Student: A phenylalanine stands out near the start of the target's chain, an aromatic ring on a largely helical site. The target is an HTH domain-containing protein from Cytophagales, and the binder is a nanobody.

The target sequence: MDFITYATRLEYLIDLARKDKIPSPHILGKKFECSERTVRRMINVLRDKGFVIKYDAKNQKYSCLKS

The starting nanobody: EVQLLESGGGEVQPGGSLRLSCAASGFTFGYSIISWYRQAPGKQREWVSYIIYIDLTDYAESVKGRFTISRDNAKNTLYLQMSSLRAEDTAVYYCAKVEGYHVNRELTIKDLVWGQGTLVTVKP

The two are predicted to dock like this:
Amino acid sequence: MDFITYATRLEYLIDLARKDKIPSPHILGKKFECSERTVRRMINVLRDKGFVIKYDAKNQKYSCLKS
Amino acid sequence: EVQLLESGGGEVQPGGSLRLSCAASGFTFGYSIISWYRQAPGKQREWVSYIIYIDLTDYAESVKGRFTISRDNAKNTLYLQMSSLRAEDTAVYYCAKVEGYHVNRELTIKDLVWGQGTLVTVKP
Repeated sequence: MDFITYATRLEYLIDLARKDKIPSPHILGKKFECSERTVRRMINVLRDKGFVIKYDAKNQKYSCLKS
Repeated sequence: EVQLLESGGGEVQPGGSLRLSCAASGFTFGYSIISWYRQAPGKQREWVSYIIYIDLTDYAESVKGRFTISRDNAKNTLYLQMSSLRAEDTAVYYCAKVEGYHVNRELTIKDLVWGQGTLVTVKP
């Protein structure tokens, strides 16, 4: 993934996280044309920056707490 | 209209330092992805660094630890602080802004708005 493409997708994810609207890794993998593993790494970048993001595997849903 | 104006280039000795500036207008600066690229003579334009609006930054491996990207949202200005400069850092340096919001496909240089560039020459 090109660096500016990656940065653009991170910004998109950050915006979704602020709105508590991060979809499943499957949906994001399709949208970003990348693996679900890559999506999970991107979510971890947000966690490292202080986002509190939990994943409910049963409902395939992220939830984001305000931090 | 989007405008990007680079400045701060010049000649420097190896090991020296320069700070490049990119004055931006025509868009909401603090919510944009802004990046530095460079193009050495006879080479392809290559990515140097980006900053996104939460001040998340990243750098090309060749410049990590030597270059620092930053911005001043009050002045609508992007900076690149360069230190420990080497001959291979000689290039025209460009700031660039992503035009539009495209997450469904790979971006190319045609998806960026470019400044005119500023020349950095590190003497042998």

How do they meet?

Tutor: Every structure and binding effect here is computed by a model rather than measured. Numbering runs sequentially along each chain, without an antibody scheme. That phenylalanine, F3, lies against the binder's framework W47. CDR1 covers target A7, T8 and E11, CDR2 reaches from A7 to R18 and K49, and CDR3 runs from I4 to Y12 and across to K31 and F32.

Student: What happens with I33K in CDR1, plus V98W and L107K in CDR3?

Tutor: The variant is predicted to diminish binding, so the starting design stays. Originally, I33 rests on target A7, T8 and E11, V98 on I4, and L107 on I4, T5 and T8. The variant has no reliable modelled placement. Two charges and a bulky ring may suit these contacts poorly, but no single substitution can be blamed.

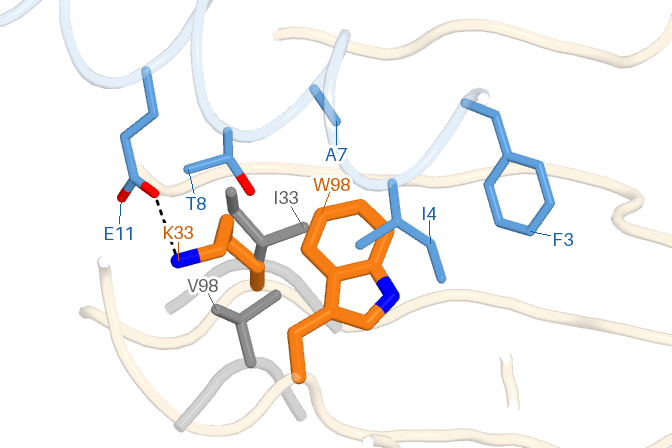
I33K and V98W near target F3, I4, A7, T8 and E11, with old side chains gray, new ones orange and target residues blue. Here and below, any dashes link polar atoms that lie close in one sampled model; the text follows the consensus of the predictions, so the two can differ.

Student: And Y53K in CDR2?

Tutor: It outperforms in silico and becomes the running best. The tyrosine lies against target E11, I14 and R18, hydrogen bonding to R18. Lysine keeps the E11 and I14 contacts, and adds a backbone hydrogen bond to E11 and a salt bridge with D15. Its long hydrocarbon stem probably preserves the packing while its charged tip complements the acidic patch.

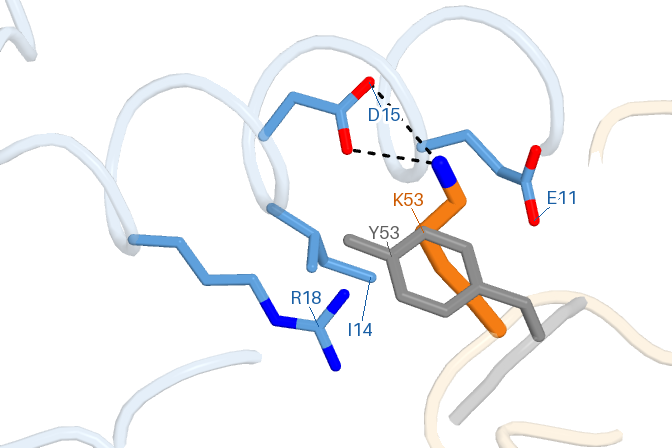
Y53K with target E11, I14, D15 and R18.

Student: How about I33S in CDR1 with V103L and N104W in CDR3?

Tutor: Predicted binding diminishes sharply, and the variant is dropped. Beforehand, V103 nestles among target T8, R9, Y12, K31 and F32, while N104 only grazes R9, K31 and E33. The new arrangement is too uncertain to read. Larger residues might crowd this region, or serine might give up I33's packing.

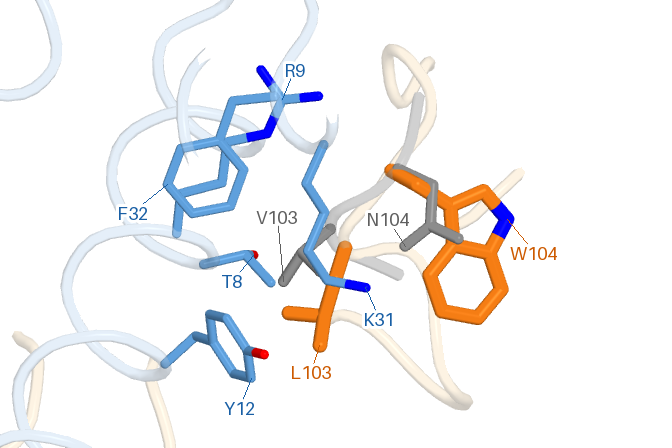
V103L and N104W with target T8, R9, Y12, K31 and F32.

Student: What of I52F in CDR2, with H102Y and L107Q in CDR3?

Tutor: This underperforms badly in silico, so none is kept. In the running best, I52 contacts target L10 and E11, H102 brushes T8, and L107 sits on I4 and T8. With no dependable structure for the variant, crowding by phenylalanine and glutamine's polarity beside I4 are only possible explanations.

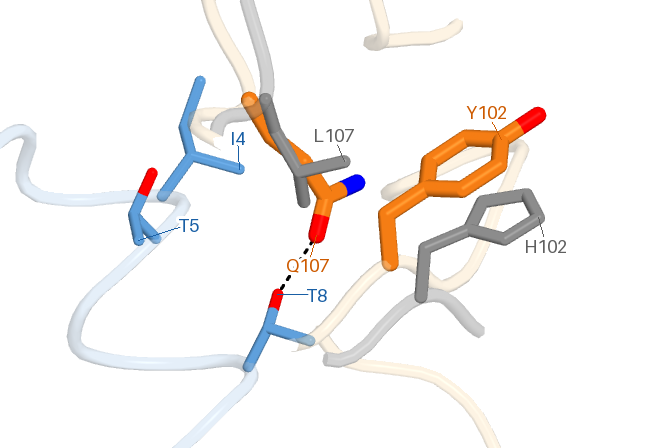
L107Q and H102Y with target I4, T5 and T8.

Student: Suppose CDR3 takes Y101K, V103I and L107V.

Tutor: Predicted binding is about level, and the running best stands. Y101 touches target T8 and E11 and hydrogen bonds to Y12's backbone, whereas lysine finds no stable partner. I103 keeps Y12, K31 and the backbone hydrogen bond to R9, but covers less than valine. V107 trades packing against T8 for T5, and binder Y50 gains target I4. The gains and losses may cancel.

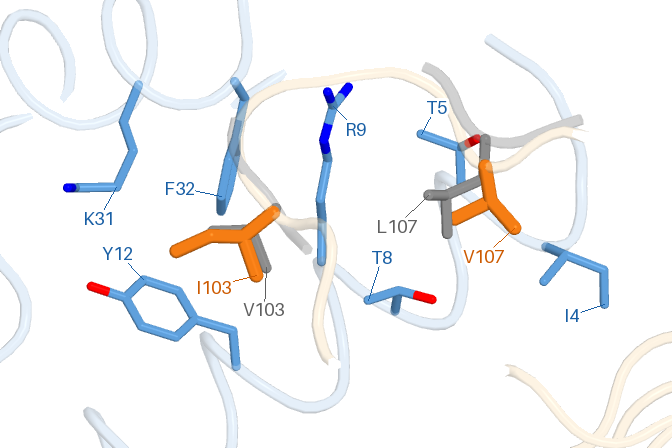
V103I and L107V with target I4, T5, T8, R9, Y12, K31 and F32.

Student: And I33V in CDR1, with E106T and L107I in CDR3?

Tutor: They make little difference in silico and are not carried forward. V33 retains target A7, T8 and E11. T106 loses glutamate's hydrogen bond to the D2 backbone, and I107 leans on I4 and T5 instead of I4 and T8. Binder I52 picks up target A7, and binder N104 picks up target K31. The similar aliphatic side chains seem to preserve the fit.

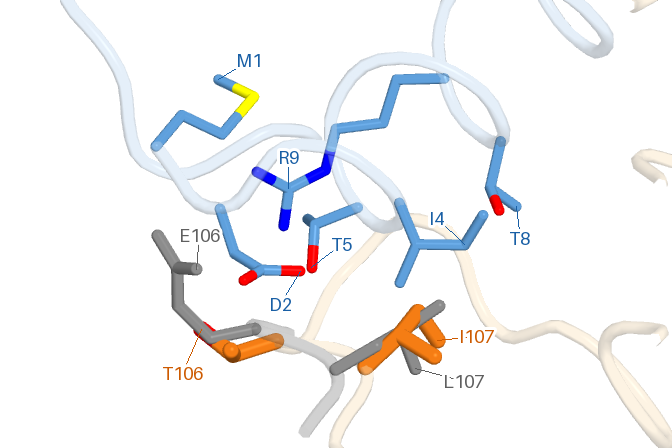
L107I and E106T with target D2, I4, T5, T8 and R9.

Student: What does I54E do in CDR2?

Tutor: It is predicted to diminish binding greatly, so isoleucine stays. I54 lies against target I14 and K49, and the glutamate variant cannot be placed with confidence. An acid might look attractive beside K49, but this spot probably needs a nonpolar group against I14 and the lysine's hydrocarbon stem.

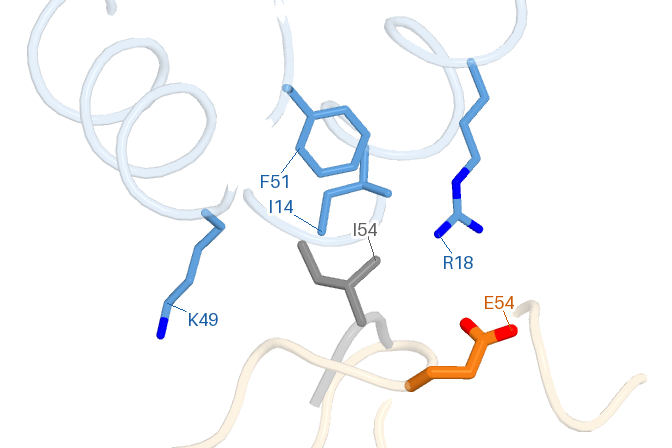
I54E with target I14, R18, K49 and F51.

Student: How do E99S, Y101K and L107I fare in CDR3?

Tutor: Together they are predicted to boost binding, and all join the running best. Position 99 has no lasting target contact before or after. K101 gives up tyrosine's contacts and only skims T8 here. I107 sits on target I4 and T5, keeping the backbone hydrogen bond to T5, while binder W47 and Y50 close onto I4. Better enclosure of I4 may help, but Y101K and L107I each also appear in level variants, so the credit stays shared.

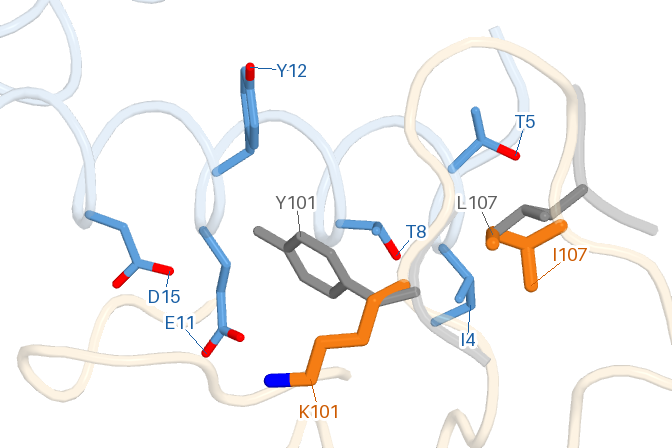
L107I and Y101K with target I4, T5, T8, E11, Y12 and D15.

Student: What about Y31N and I34M in CDR1, with N104D in CDR3?

Tutor: The variant outperforms in silico and takes over as the running best. Binder position 31 still just brushes target E11, position 34 has no consistent contact, and position 104 remains at the fringe of R9, K31 and E33. Binder L56 loses target V45. Aspartate might suit the nearby positive charges, but the contacts do not explain the gain.

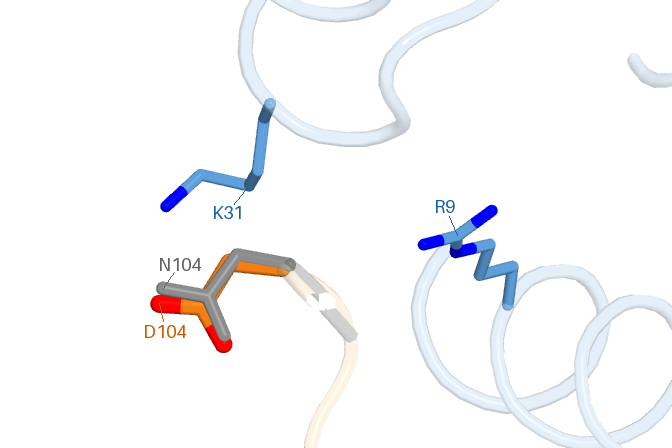
N104D with target R9 and K31.

Student: And I33V by itself in CDR1?

Tutor: Predicted binding hardly moves, so I33 remains. Isoleucine touches target T8 and E11, while valine touches A7 and E11. Binder I52 gains target I14, and V98 gains I4. Binder K101, which forms a salt bridge with target E11 in the current running best, loses it. Either branched side chain seems acceptable.

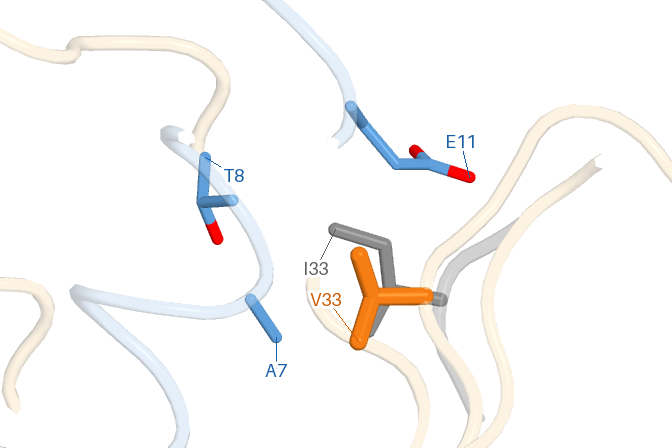
I33V with target A7, T8 and E11.

Student: What if D104R reverses that CDR3 charge?

Tutor: It underperforms in silico, and aspartate is retained. Where D104 makes only glancing contact, R104 forms a backbone hydrogen bond to target R9. However, binder V103 loses its packing against R9, and K101 loses its bridge to E11. A large positive residue near target R9 and K31 may unsettle the loop.

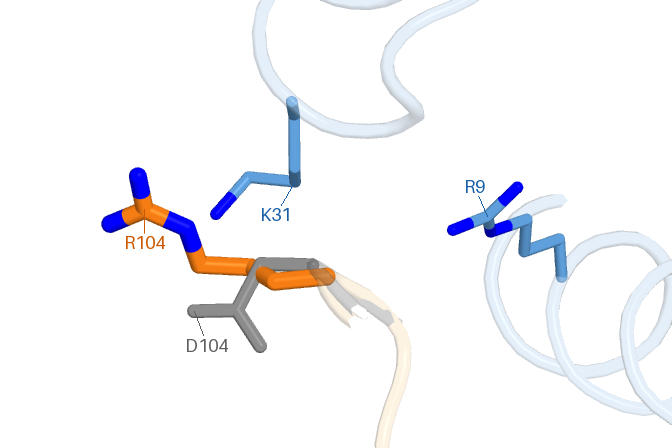
D104R with target R9 and K31.

Student: How does E106A in CDR3 compare?

Tutor: It comes out about even in silico and is not adopted. Glutamate by now only grazes target T5 and R9, and alanine grazes those and D2. Binder I52 gains target I14. The side chain at 106 appears to contribute little.

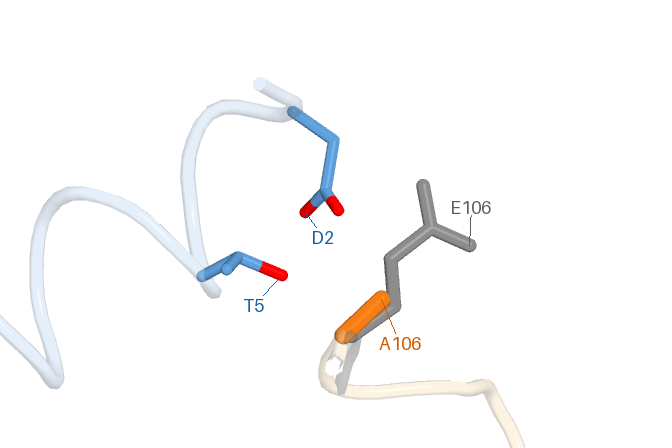
E106A with target D2 and T5.

Student: And I52G in CDR2?

Tutor: Binding is predicted to diminish steeply, so I52 stays. Isoleucine covers target A7, L10 and E11, while glycine scarcely reaches E11. Binder L56 gains target V45 and V98 gains I4, but K101's bridge to E11 disappears. Removing the side chain probably leaves a gap against the helix and may loosen the loop.

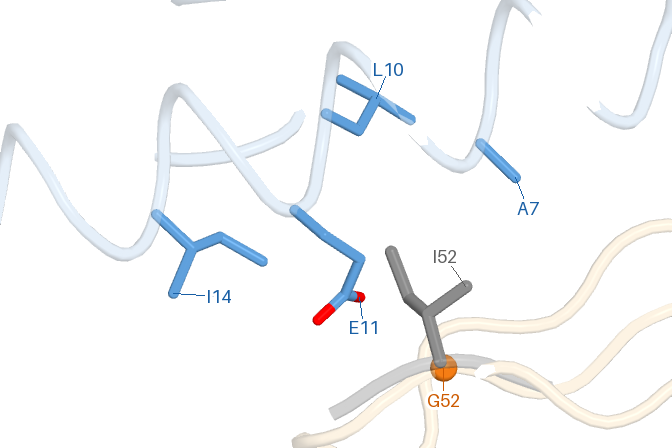
I52G with target A7, L10, E11 and I14.

Student: What comes of I33R in CDR1, with E106N and I107N in CDR3?

Tutor: The combination underperforms in silico and is set aside. R33 keeps target T8 and E11, adding a hydrogen bond to the first and a salt bridge to the second, while K101 loses its own bridge. Position 106 stays peripheral. N107 gives up isoleucine's hold on I4, T5 and T8. Binder W47 and Y50 also leave I4, although V98 and L112 move in. The lost nonpolar packing plausibly outweighs the new polar bonds.

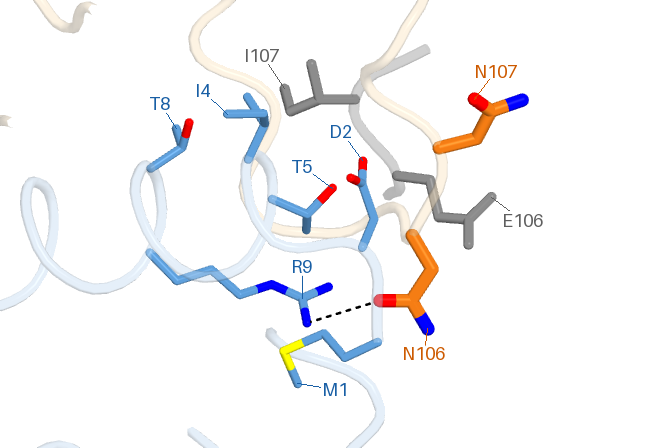
I107N and E106N with target M1, D2, I4, T5, T8 and R9.

Student: What about N31K in CDR1?

Tutor: Predicted binding is essentially unchanged, and asparagine stays. Both residues only brush target E11, so the added charge is probably too peripheral to matter.

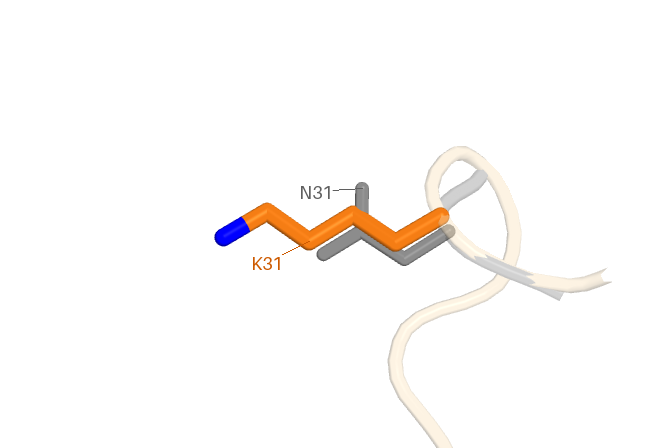
N31K, with no target residue close enough to be drawn.

Student: And I52L and I54L in CDR2, with D104R in CDR3?

Tutor: This variant underperforms by a wide margin in silico and is dropped. L52 keeps target A7, L10 and E11, but L54 leaves I14 and K49 for F51. R104 again makes a backbone hydrogen bond to R9. Binder V103 and I107 both lose target T8, while K101 gains a bridge to D15. D104R is unfavorable alone, and the larger drop here suggests that side-chain branching in CDR2 matters too.

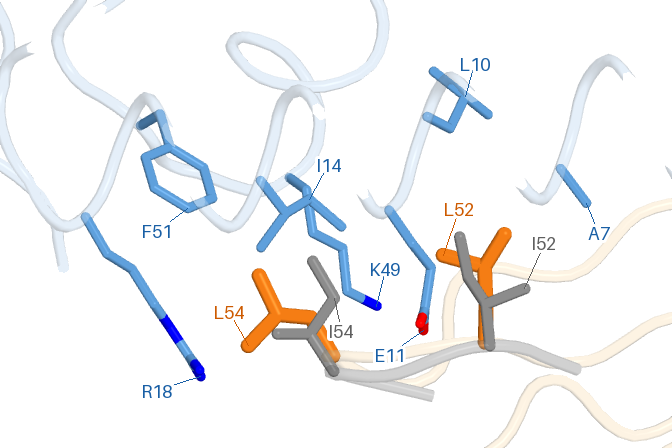
I52L and I54L with target A7, L10, E11, I14, K49 and F51.

Student: Which design is best overall?

Tutor: The one carrying Y31N, I34M, Y53K, E99S, Y101K, N104D and L107I. It far outperforms the start in silico, and its predicted interface is moderately confident.

Its sequence: EVQLLESGGGEVQPGGSLRLSCAASGFTFGNSIMSWYRQAPGKQREWVSYIIKIDLTDYAESVKGRFTISRDNAKNTLYLQMSSLRAEDTAVYYCAKVSGKHVDREITIKDLVWGQGTLVTVKP

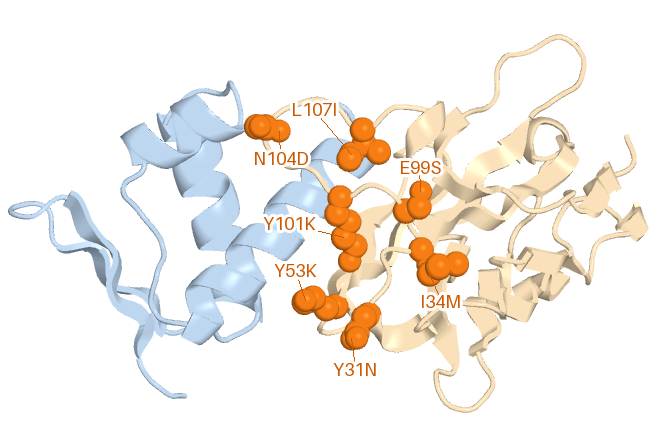
The whole final complex, with the target pale blue, the binder pale orange and side chains that differ from the start as orange spheres.

Student: So what does this target want from a binder?

Tutor: The predictions favor nonpolar packing along the helix, supported by well-placed charges. Binder Y37, W47, Y50 and I107 surround target I4, with W47 and Y50 also covering F3. Branched aliphatic residues suit binder positions 33, 103 and 107, and isoleucine is preferred at 52, against target A7, L10 and E11, and at 54, against I14 and K49.

Among charges, lysine at binder 53 has the clearest support, pairing with target D15 despite nearby R18. Binder K101 pairs with target E11, though its benefit is never isolated, and aspartate is favored over arginine at 104. Binder positions 31 and 106 look tolerant.

The predictions argue against glycine at 52 and glutamate at 54. Less certainly, since these only occur alongside other substitutions, they also disfavor polar or charged residues at 33 and 107.